Designing a nanobody against a helical patch on a precorrin-2 dehydrogenase

The chemical problem at this site is how to cover a small nonpolar patch while accommodating the charges around it. Alanine, leucine and methionine lie along an exposed helix, bordered by aspartate, glutamate and arginine, which are costly to strip of water unless they find new partners. The target is the bifunctional precorrin-2 dehydrogenase/sirohydrochlorin ferrochelatase of Peptostreptococcus porci, and the binder is a 113-residue nanobody.

Target sequence: MFFPMMIDIEQMKVLIVGGGKIAYRKYNNVAMYANNITIVAKSFNESFLKEEFLKDNTDVKLLEKGFELSDLDGYDMVYAATDDRALNMAISEHCHSKKILVNSVDNHENSSFINMG

Starting nanobody: QVQLQESGGGLVQPGGSLRLSCAASGTDSSLKSVGWYRQAPGKERELVASILRSGRIIYAESVEGRFTISRDNVKNTLYLQMNSLKPEDTAMYYCRDYDTDSWGQGTQVTVSS

Backbone model:
């Protein structure tokens, strides 16, 4: 059951898993509040590769690699934002077992937090 | 490091059955969060079925009720029982370990009309 609260995420380590349009939208929302954001994907949608995005978002870390569940370790907050719902669920299960905050973009039942709005 | 080897593919008539196997080996060969994917010619690879560390099972809508995923932790093997096969099920089938992002080489399933 979700409890409404305001959390200061400025100093949190945030990981976004996925490189598509959904991941791009999540980044833009969370970047207004967090300073330490990493995005991991095998490939990145064209929106991430535009010169104007890269120029305006110099602090974000884009990791182009195969994703392993151990990549989640050490993060405070994770967005499971891939187009593969089974992978998103596997990410969510790993995060729950490690008490990492997770938002699964395809199902609130797999999330430990949701963003209002 | 995990290595995955699929087997059990072949040619079958519509309405037939096949059982795919995926044997895991290597230093981290535990099959905890695993799944089957398939790729037909000219199409993107798609999820078929997954079984997660919790035991939660996920099926693609197109195969639900016809396919059954299971695993044997003693044999370190993932299975896919495919019943009531249709020409649309024709594809290369791959197993995947989510923990290590490891993929097998695939096994071909062909359902002839």
């Amino acid at each position: 059951m979700f409890f409404p609260m305001m959390i200061d995420i400025e100093q949190m380590k945030v990981l976004i898993v996925g490189g598509g349009k959904i991941a791009y939208r999540k980044y833009n929302n969370v970047a207004m509040y967090a300073n330490n954001i990493t995005i991991v994907a095998k490939s990145f949608n064209e929106s991430f590769l535009k010169e104007e995005f890269l120029k305006d978002n110099t602090d974000v870390k884009l990791l182009e690699k195969g994703f392993e569940l151990s990549d989640l370790d050490g993060y405070d907050m994770v967005y499971a934002a891939t187009d593969d719902r089974a992978l998103n669920m596997a990410i969510s299960e790993h995060c729950h077992s490690k008490k990492i905050l997770v938002n699964s973009v395809d199902n609130h039942e797999n999330s430990s937090f949701i963003n209002m709005g | 490091q995990v290595q995955l080897q699929e087997s059990g593919g072949g040619l079958v008539q519509p309405g037939g059955s096949l059982r795919l196997s995926c044997a895991a080996s290597g230093t981290d060969s535990s099959l905890k969060s695993v799944g089957w994917y398939r790729q037909a010619p000219g199409k993107e690879r798609e999820l078929v079925a997954s079984i997660l560390r919790s035991g939660r099972i996920i099926y693609a809508e197109s195969v639900e009720g016809r396919f059954t995923i299971s695993r044997d932790n003693v044999k370190n093997t993932l299975y896919l029982q495919m019943n009531s096969l249709k020409p649309e099920d024709t594809a290369m089938y791959y197993c995947r370990d989510y923990d290590t992002d490891s993929w097998g080489q695939g096994t071909q399933v062909t359902v002839s009309s």

All structures and binding outcomes here are computed predictions rather than measurements. Residues are numbered sequentially along each chain, without an antibody numbering scheme.

At the start, the binder's CDR2 lies against the helix. Its Leu52 and Ile58 together cover target Ala86, Met89 and Ala90, and its Ser54 hydrogen bonds to target Glu93. In CDR3, Tyr98 rests on target Leu87 and Ala90, while Arg96 and Asp101 form salt bridges with target Asp84 and Lys42, respectively. From the framework, Tyr37 hydrogen bonds to target Asp84 and Leu47 touches target Ala86. Every substitution is made in the binder, on the best design so far, which I call the parent.

In trial 1, the variant with Ser54 to Lys and Ile58 to Leu is predicted to perform far worse than the parent. Ser54 normally bonds to target Glu93 through both backbone and side chain, and Ile58 sits on target Ala86 and Met89. The variant cannot be placed reliably on the target, so there are no new contacts to read, and either substitution could be responsible.

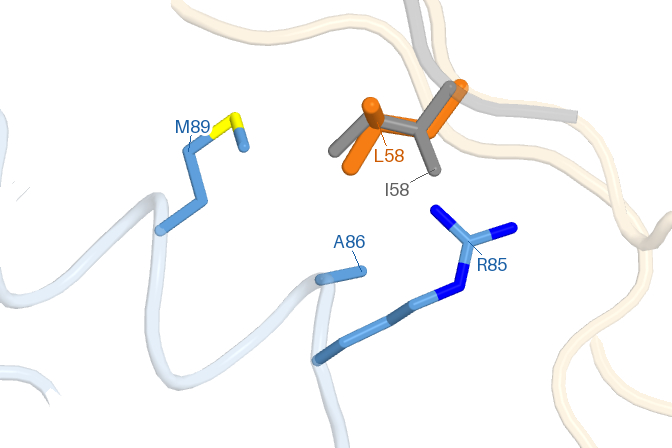
Ile58 to Leu beside target Arg85, Ala86 and Met89, with the old side chain gray, the new one orange and target residues blue. Here and below, any dashes link polar atoms that lie close in one sampled model; the description keeps to bonds found in a majority of the models.

In trial 2, the Arg56 to Asn variant is modelled to bind about as tightly as the parent. This CDR2 arginine lies against target Met89 and hydrogen bonds to target Asn110. The shorter asparagine gives up both contacts and bonds to target Glu93 instead. That looks like an even trade, and the parent stays.

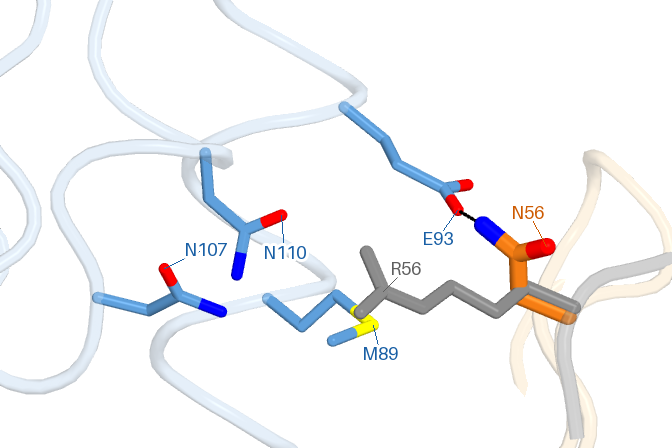
Arg56 to Asn, with target Met89, Glu93, Asn107 and Asn110.

For trial 3, the model estimates that Arg56 to His diminishes binding. Histidine still touches target Met89 but loses the bond to target Asn110 without replacing it. Taken with the asparagine result, this suggests that a hydrogen bond from position 56 is useful, though its partner can vary.

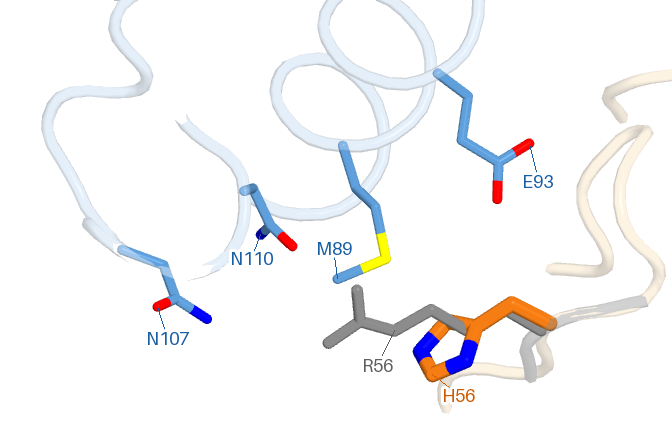
Arg56 to His, with target Met89, Glu93, Asn107 and Asn110.

In trial 4, Ser54 to Asn seems to hurt predicted binding badly. No dependable bound structure emerges, where the parent has serine gripping target Glu93. Since this substitution comes alone, the loss belongs to position 54. A small hydroxyl probably fits against the carboxylate in a way that a larger amide cannot.

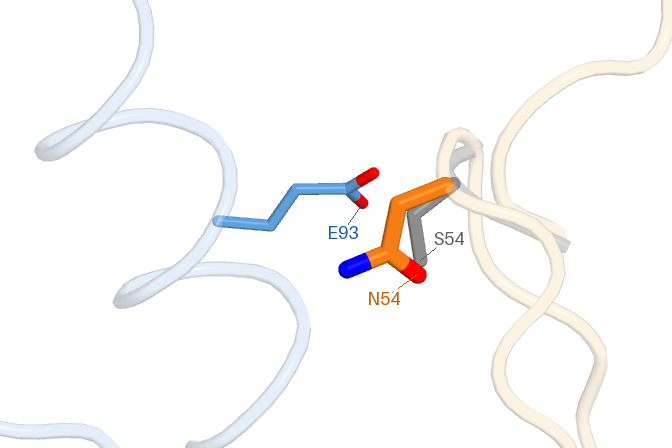
Ser54 to Asn beside target Glu93.

In trial 5, Ser50 to Ala with Asp99 to Glu appears, in this model, to leave the nanobody better at binding. Position 50 in CDR2 only grazes target Ala86 either way, and position 99 in CDR3 keeps its backbone bond to the backbone of target Leu69. These contacts do not explain the gain or assign it to one substitution. Both are carried forward.

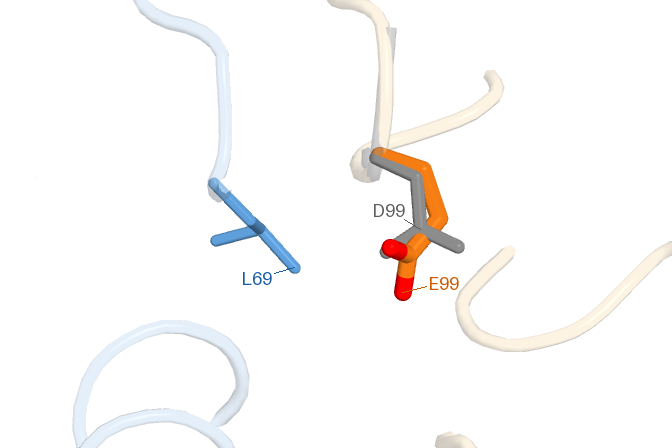
Asp99 to Glu beside target Leu69.

Trial 6 combines Leu52 to Phe with Asp101 to Glu, and essentially no effect on affinity is expected. The ring keeps leucine's contacts with target Met89, Ala90 and Glu93 and adds target Ala86. Glu101 preserves the salt bridge to target Lys42 but loses touch with target Phe67. Elsewhere, binder Arg53 gains hydrogen bonds to target Glu93 and Ser97, while binder Ile58 leaves target Met89. Gains and losses may cancel, and the pair is not kept.

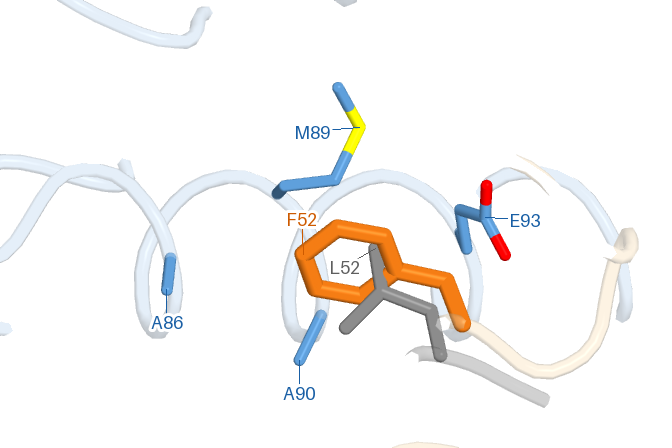
Leu52 to Phe, with target Ala86, Met89, Ala90 and Glu93.

In trial 7, the variant with Leu52 to Trp and Arg56 to Lys is predicted to perform far worse than the parent. Both original residues touch target Met89, and the variant has no trustworthy placement. Tryptophan may be too bulky against the helix, or lysine may miss arginine's bond to target Asn110, but the trial cannot separate these possibilities.

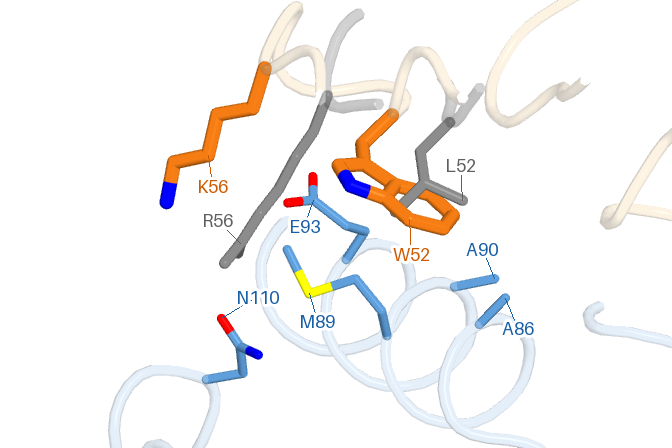
Leu52 to Trp and Arg56 to Lys, with target Ala86, Met89, Ala90, Glu93 and Asn110.

In trial 8, Asp28 to Ile with Leu52 to Phe gives a complex computed to be tighter than the parent's. Phenylalanine again spans target Ala86, Met89, Ala90 and Glu93, where the small alanines plausibly leave room for a flat ring. Binder Arg53 gains a hydrogen bond and packing with target Ser97, and binder Ile58 shifts from target Met89 to Arg85. Position 28 in CDR1 makes no lasting contact before or after. It is tempting to credit the ring, but it is not tested alone and brings no net gain in trial 6. Both substitutions join the parent.

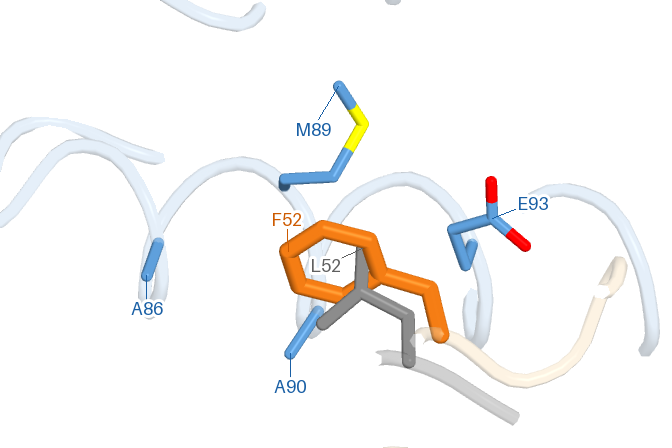
Leu52 to Phe, shown against target Ala86, Met89, Ala90 and Glu93.

For trial 9, the model estimates that Ser54 to Thr with Tyr98 to Trp greatly diminishes binding. Threonine keeps a side-chain bond to target Glu93 but loses the backbone one, and tryptophan exchanges target Leu87 for Leu69. Binder Arg96 loses its salt bridge, binder Glu99 lets go of target Leu69, and binder Asp101 ends up near the like charge of target Glu68. The larger ring may be displacing CDR3, although threonine could share the blame.

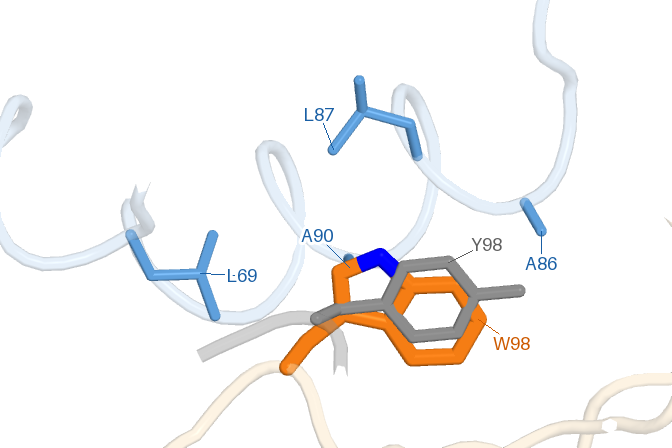
Tyr98 to Trp, with target Leu69, Ala86, Leu87 and Ala90.

In trial 10, Arg53 to Glu with Tyr59 to Phe seems to do nothing to predicted binding. Arginine's hydrogen bonds to target His94 and Ser97 disappear, and glutamate makes just a backbone bond to target Glu93, so those outer contacts may be worth little. Position 59, also in CDR2, keeps its backbone bond to target Arg85, which needs no tyrosine hydroxyl. The parent is unchanged.

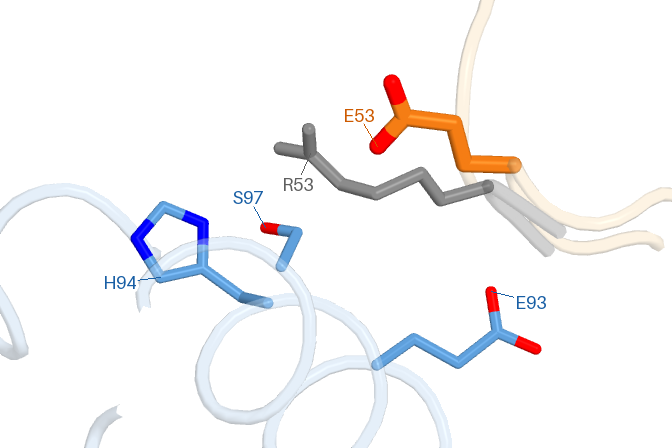
Arg53 to Glu, with target Glu93, His94 and Ser97.

Trial 11 is Asp101 to Gly, and the expected effect on affinity is beneficial. The salt bridge to target Lys42 goes, and glycine merely brushes target Phe67, so no new contact accounts for the gain. An exposed salt bridge often barely repays the water it displaces. Removing the acid may also ease repulsion from target Glu68, or glycine may let the loop relax. Gly101 is carried forward.

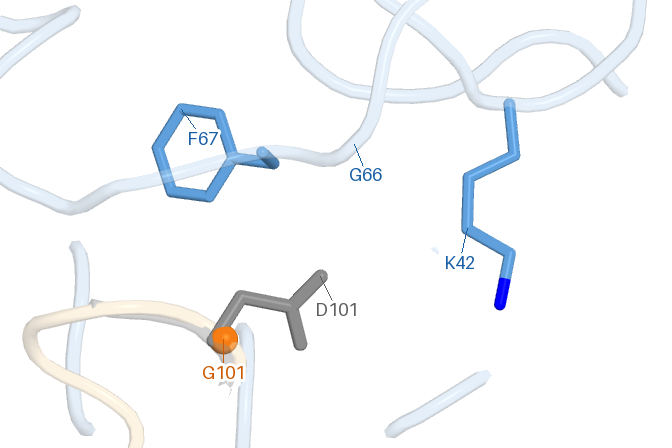
Asp101 to Gly, with target Lys42, Gly66 and Phe67.

In trial 12, the Glu99 to Arg variant is predicted to perform worse than the parent. The backbone bond to target Leu69 survives, but glutamate's packing against that residue is lost. The side chain therefore appears to matter even where the hydrogen bond belongs to the main chain, whether through fit or charge.

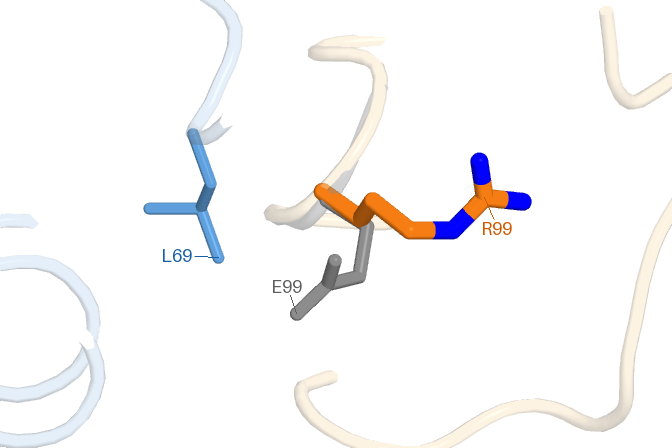
Glu99 to Arg beside target Leu69.

Trial 13 repeats Arg56 to Asn on the current parent, and the complex is modelled to be about equally tight. Once more, a bond to target Glu93 replaces the contacts with target Met89 and Asn110. The same result in two backgrounds supports the idea of an even trade. Arg56 stays.

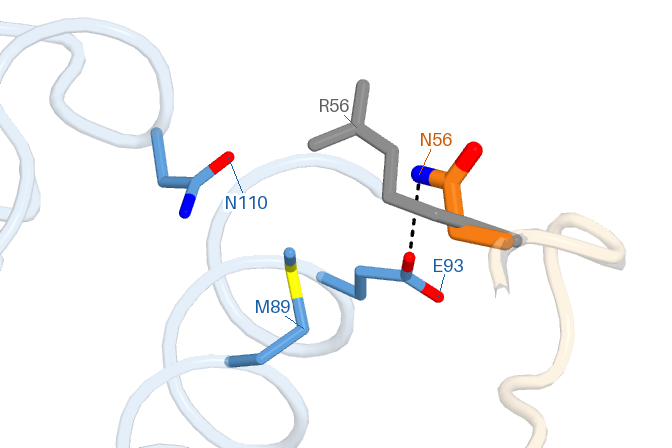
Arg56 to Asn, with target Met89, Glu93 and Asn110.

For trial 14, the model estimates that Ser54 to Lys with Tyr98 to Met sharply diminishes binding. Lysine might look like a natural partner for target Glu93, yet it hardly touches that residue, and serine's hydrogen bonds are gone. Methionine holds target Ala86 and Ala90 but loses target Leu87, and binder Arg53 releases target Ser97. Either substitution may contribute, but opposite charge seems a poor replacement for good geometry.

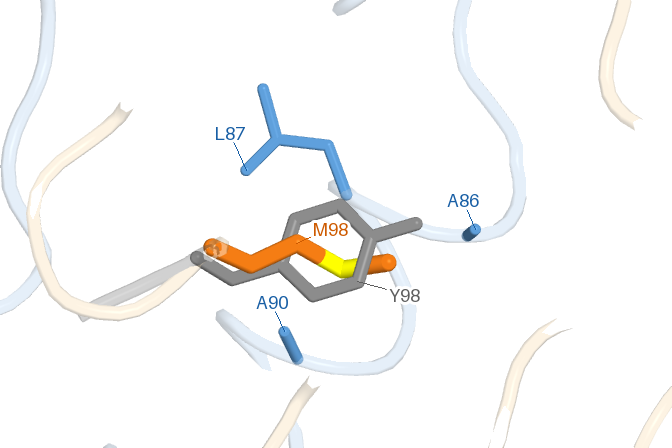
Tyr98 to Met, with target Ala86, Leu87 and Ala90.

In trial 15, Tyr98 to Met with Glu99 to Val appears, in this model, to leave the nanobody worse at binding. Methionine covers target Ala86, Leu87 and Ala90 as tyrosine does, and valine keeps both the backbone bond and the packing with target Leu69. The contacts leave the loss unexplained, though a flexible chain may cover this surface less well than a rigid ring.

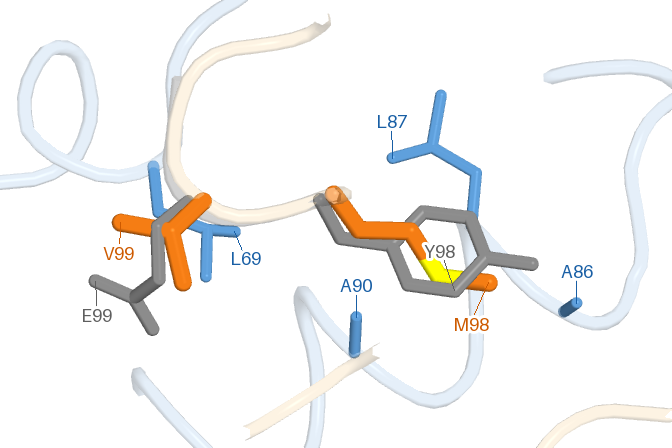
Tyr98 to Met and Glu99 to Val, with target Leu69, Ala86, Leu87 and Ala90.

Trial 16 is Arg96 to Phe, with no appreciable effect on affinity expected. The salt bridge to target Asp84 vanishes, and phenylalanine finds no stable contact in its place. The bridge looks dispensable, perhaps because binder Tyr37 also partners that aspartate. The parent keeps Arg96.

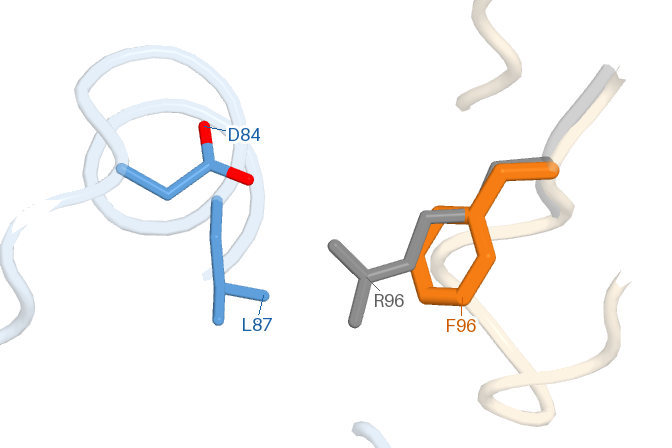
Arg96 to Phe, with target Asp84 and Leu87.

In trial 17, the variant with Phe52 to Ser and Ile58 to Glu is predicted to perform far worse than the parent. Serine gains a hydrogen bond to target Glu93, glutamate forms a salt bridge with target Arg85, and both touch target Met89. However, neither covers target Ala86 or Ala90, and binder Arg53 loses its bond to target Ser97. The new polar pairs apparently cannot make up for the lost nonpolar cover.

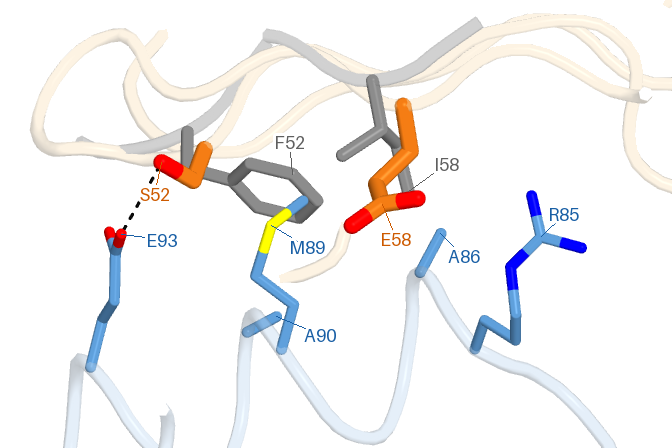
Phe52 to Ser and Ile58 to Glu, with target Arg85, Ala86, Met89, Ala90 and Glu93.

In trial 18, Arg56 to Gln with Ile58 to Trp gives a complex computed to be much weaker than the parent's. Glutamine only skims target Met89 and Glu93, with no bond to target Asn110. Tryptophan touches target Arg85 but leaves target Ala86, and binder Tyr59 loses its backbone bond to target Arg85. The bulky ring may push this strand away, though the loss at position 56 could matter too.

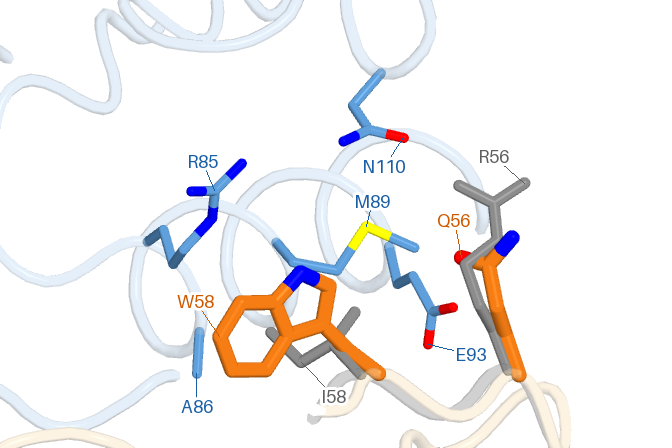
Arg56 to Gln and Ile58 to Trp, with target Arg85, Ala86, Met89, Glu93 and Asn110.

For trial 19, the model estimates that Ile58 to Val with Tyr59 to Ile diminishes binding. Where isoleucine rests on target Arg85 and Ala86, the shorter valine scarcely reaches target Arg85 and Met89. Position 59 keeps its backbone bond to target Arg85. Looser packing at 58 is a plausible cause, but removing the ring at 59 may also have a cost.

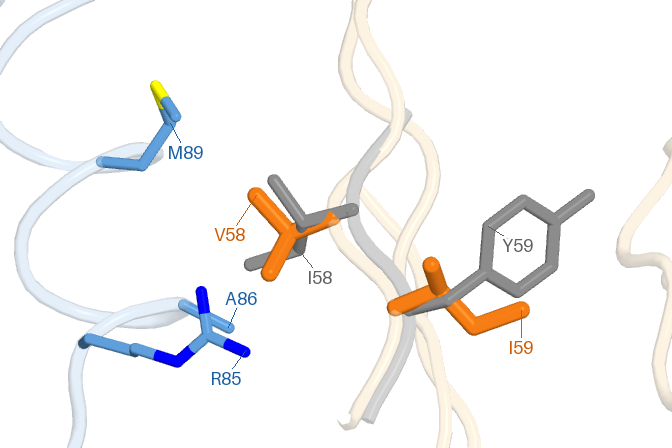
Ile58 to Val and Tyr59 to Ile, with target Arg85, Ala86 and Met89.

The best design overall comes from trial 11 and carries Asp28 to Ile, Ser50 to Ala, Leu52 to Phe, Asp99 to Glu and Asp101 to Gly. It is predicted to bind far better than the starting nanobody, with a confidently modelled interface.

Final sequence: QVQLQESGGGLVQPGGSLRLSCAASGTISSLKSVGWYRQAPGKERELVAAIFRSGRIIYAESVEGRFTISRDNVKNTLYLQMNSLKPEDTAMYYCRDYETGSWGQGTQVTVSS

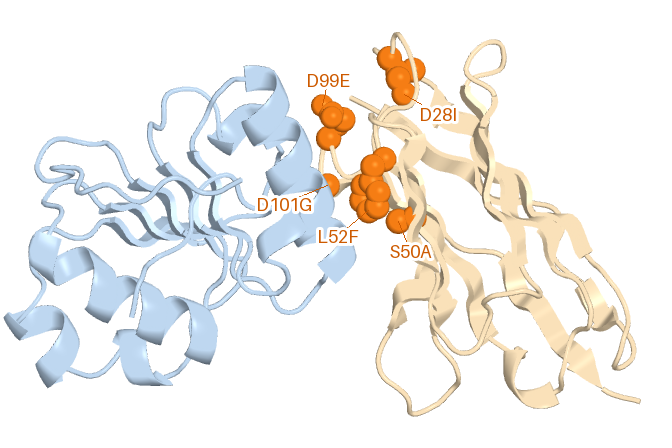
The whole final complex, with the target pale blue, the binder pale orange and side chains that differ from the start as orange spheres.

The predictions favor a binder that covers target Ala86, Leu87, Met89 and Ala90 with well-sized hydrophobic side chains: phenylalanine at 52, isoleucine at 58 and tyrosine at 98. Variants with tryptophan at any of these positions, or with polar residues at both 52 and 58, fare much worse, though all that evidence comes from paired substitutions. Among polar contacts, the predictions most clearly favor keeping binder Ser54 against target Glu93, since every variant that replaces it suffers a large loss. Binder position 56 does best with a side chain that finds a hydrogen bond, as arginine and asparagine do.

Around this core, the favored design keeps backbone bonds from binder positions 59 and 99 to target Arg85 and Leu69, along with the untested framework contacts of Tyr37 and Leu47. Glutamate is preferred to arginine at 99, and glycine to aspartate at 101. Salt bridges at the edge bring little predicted benefit, so avoid gaining one at the expense of packing on the helix.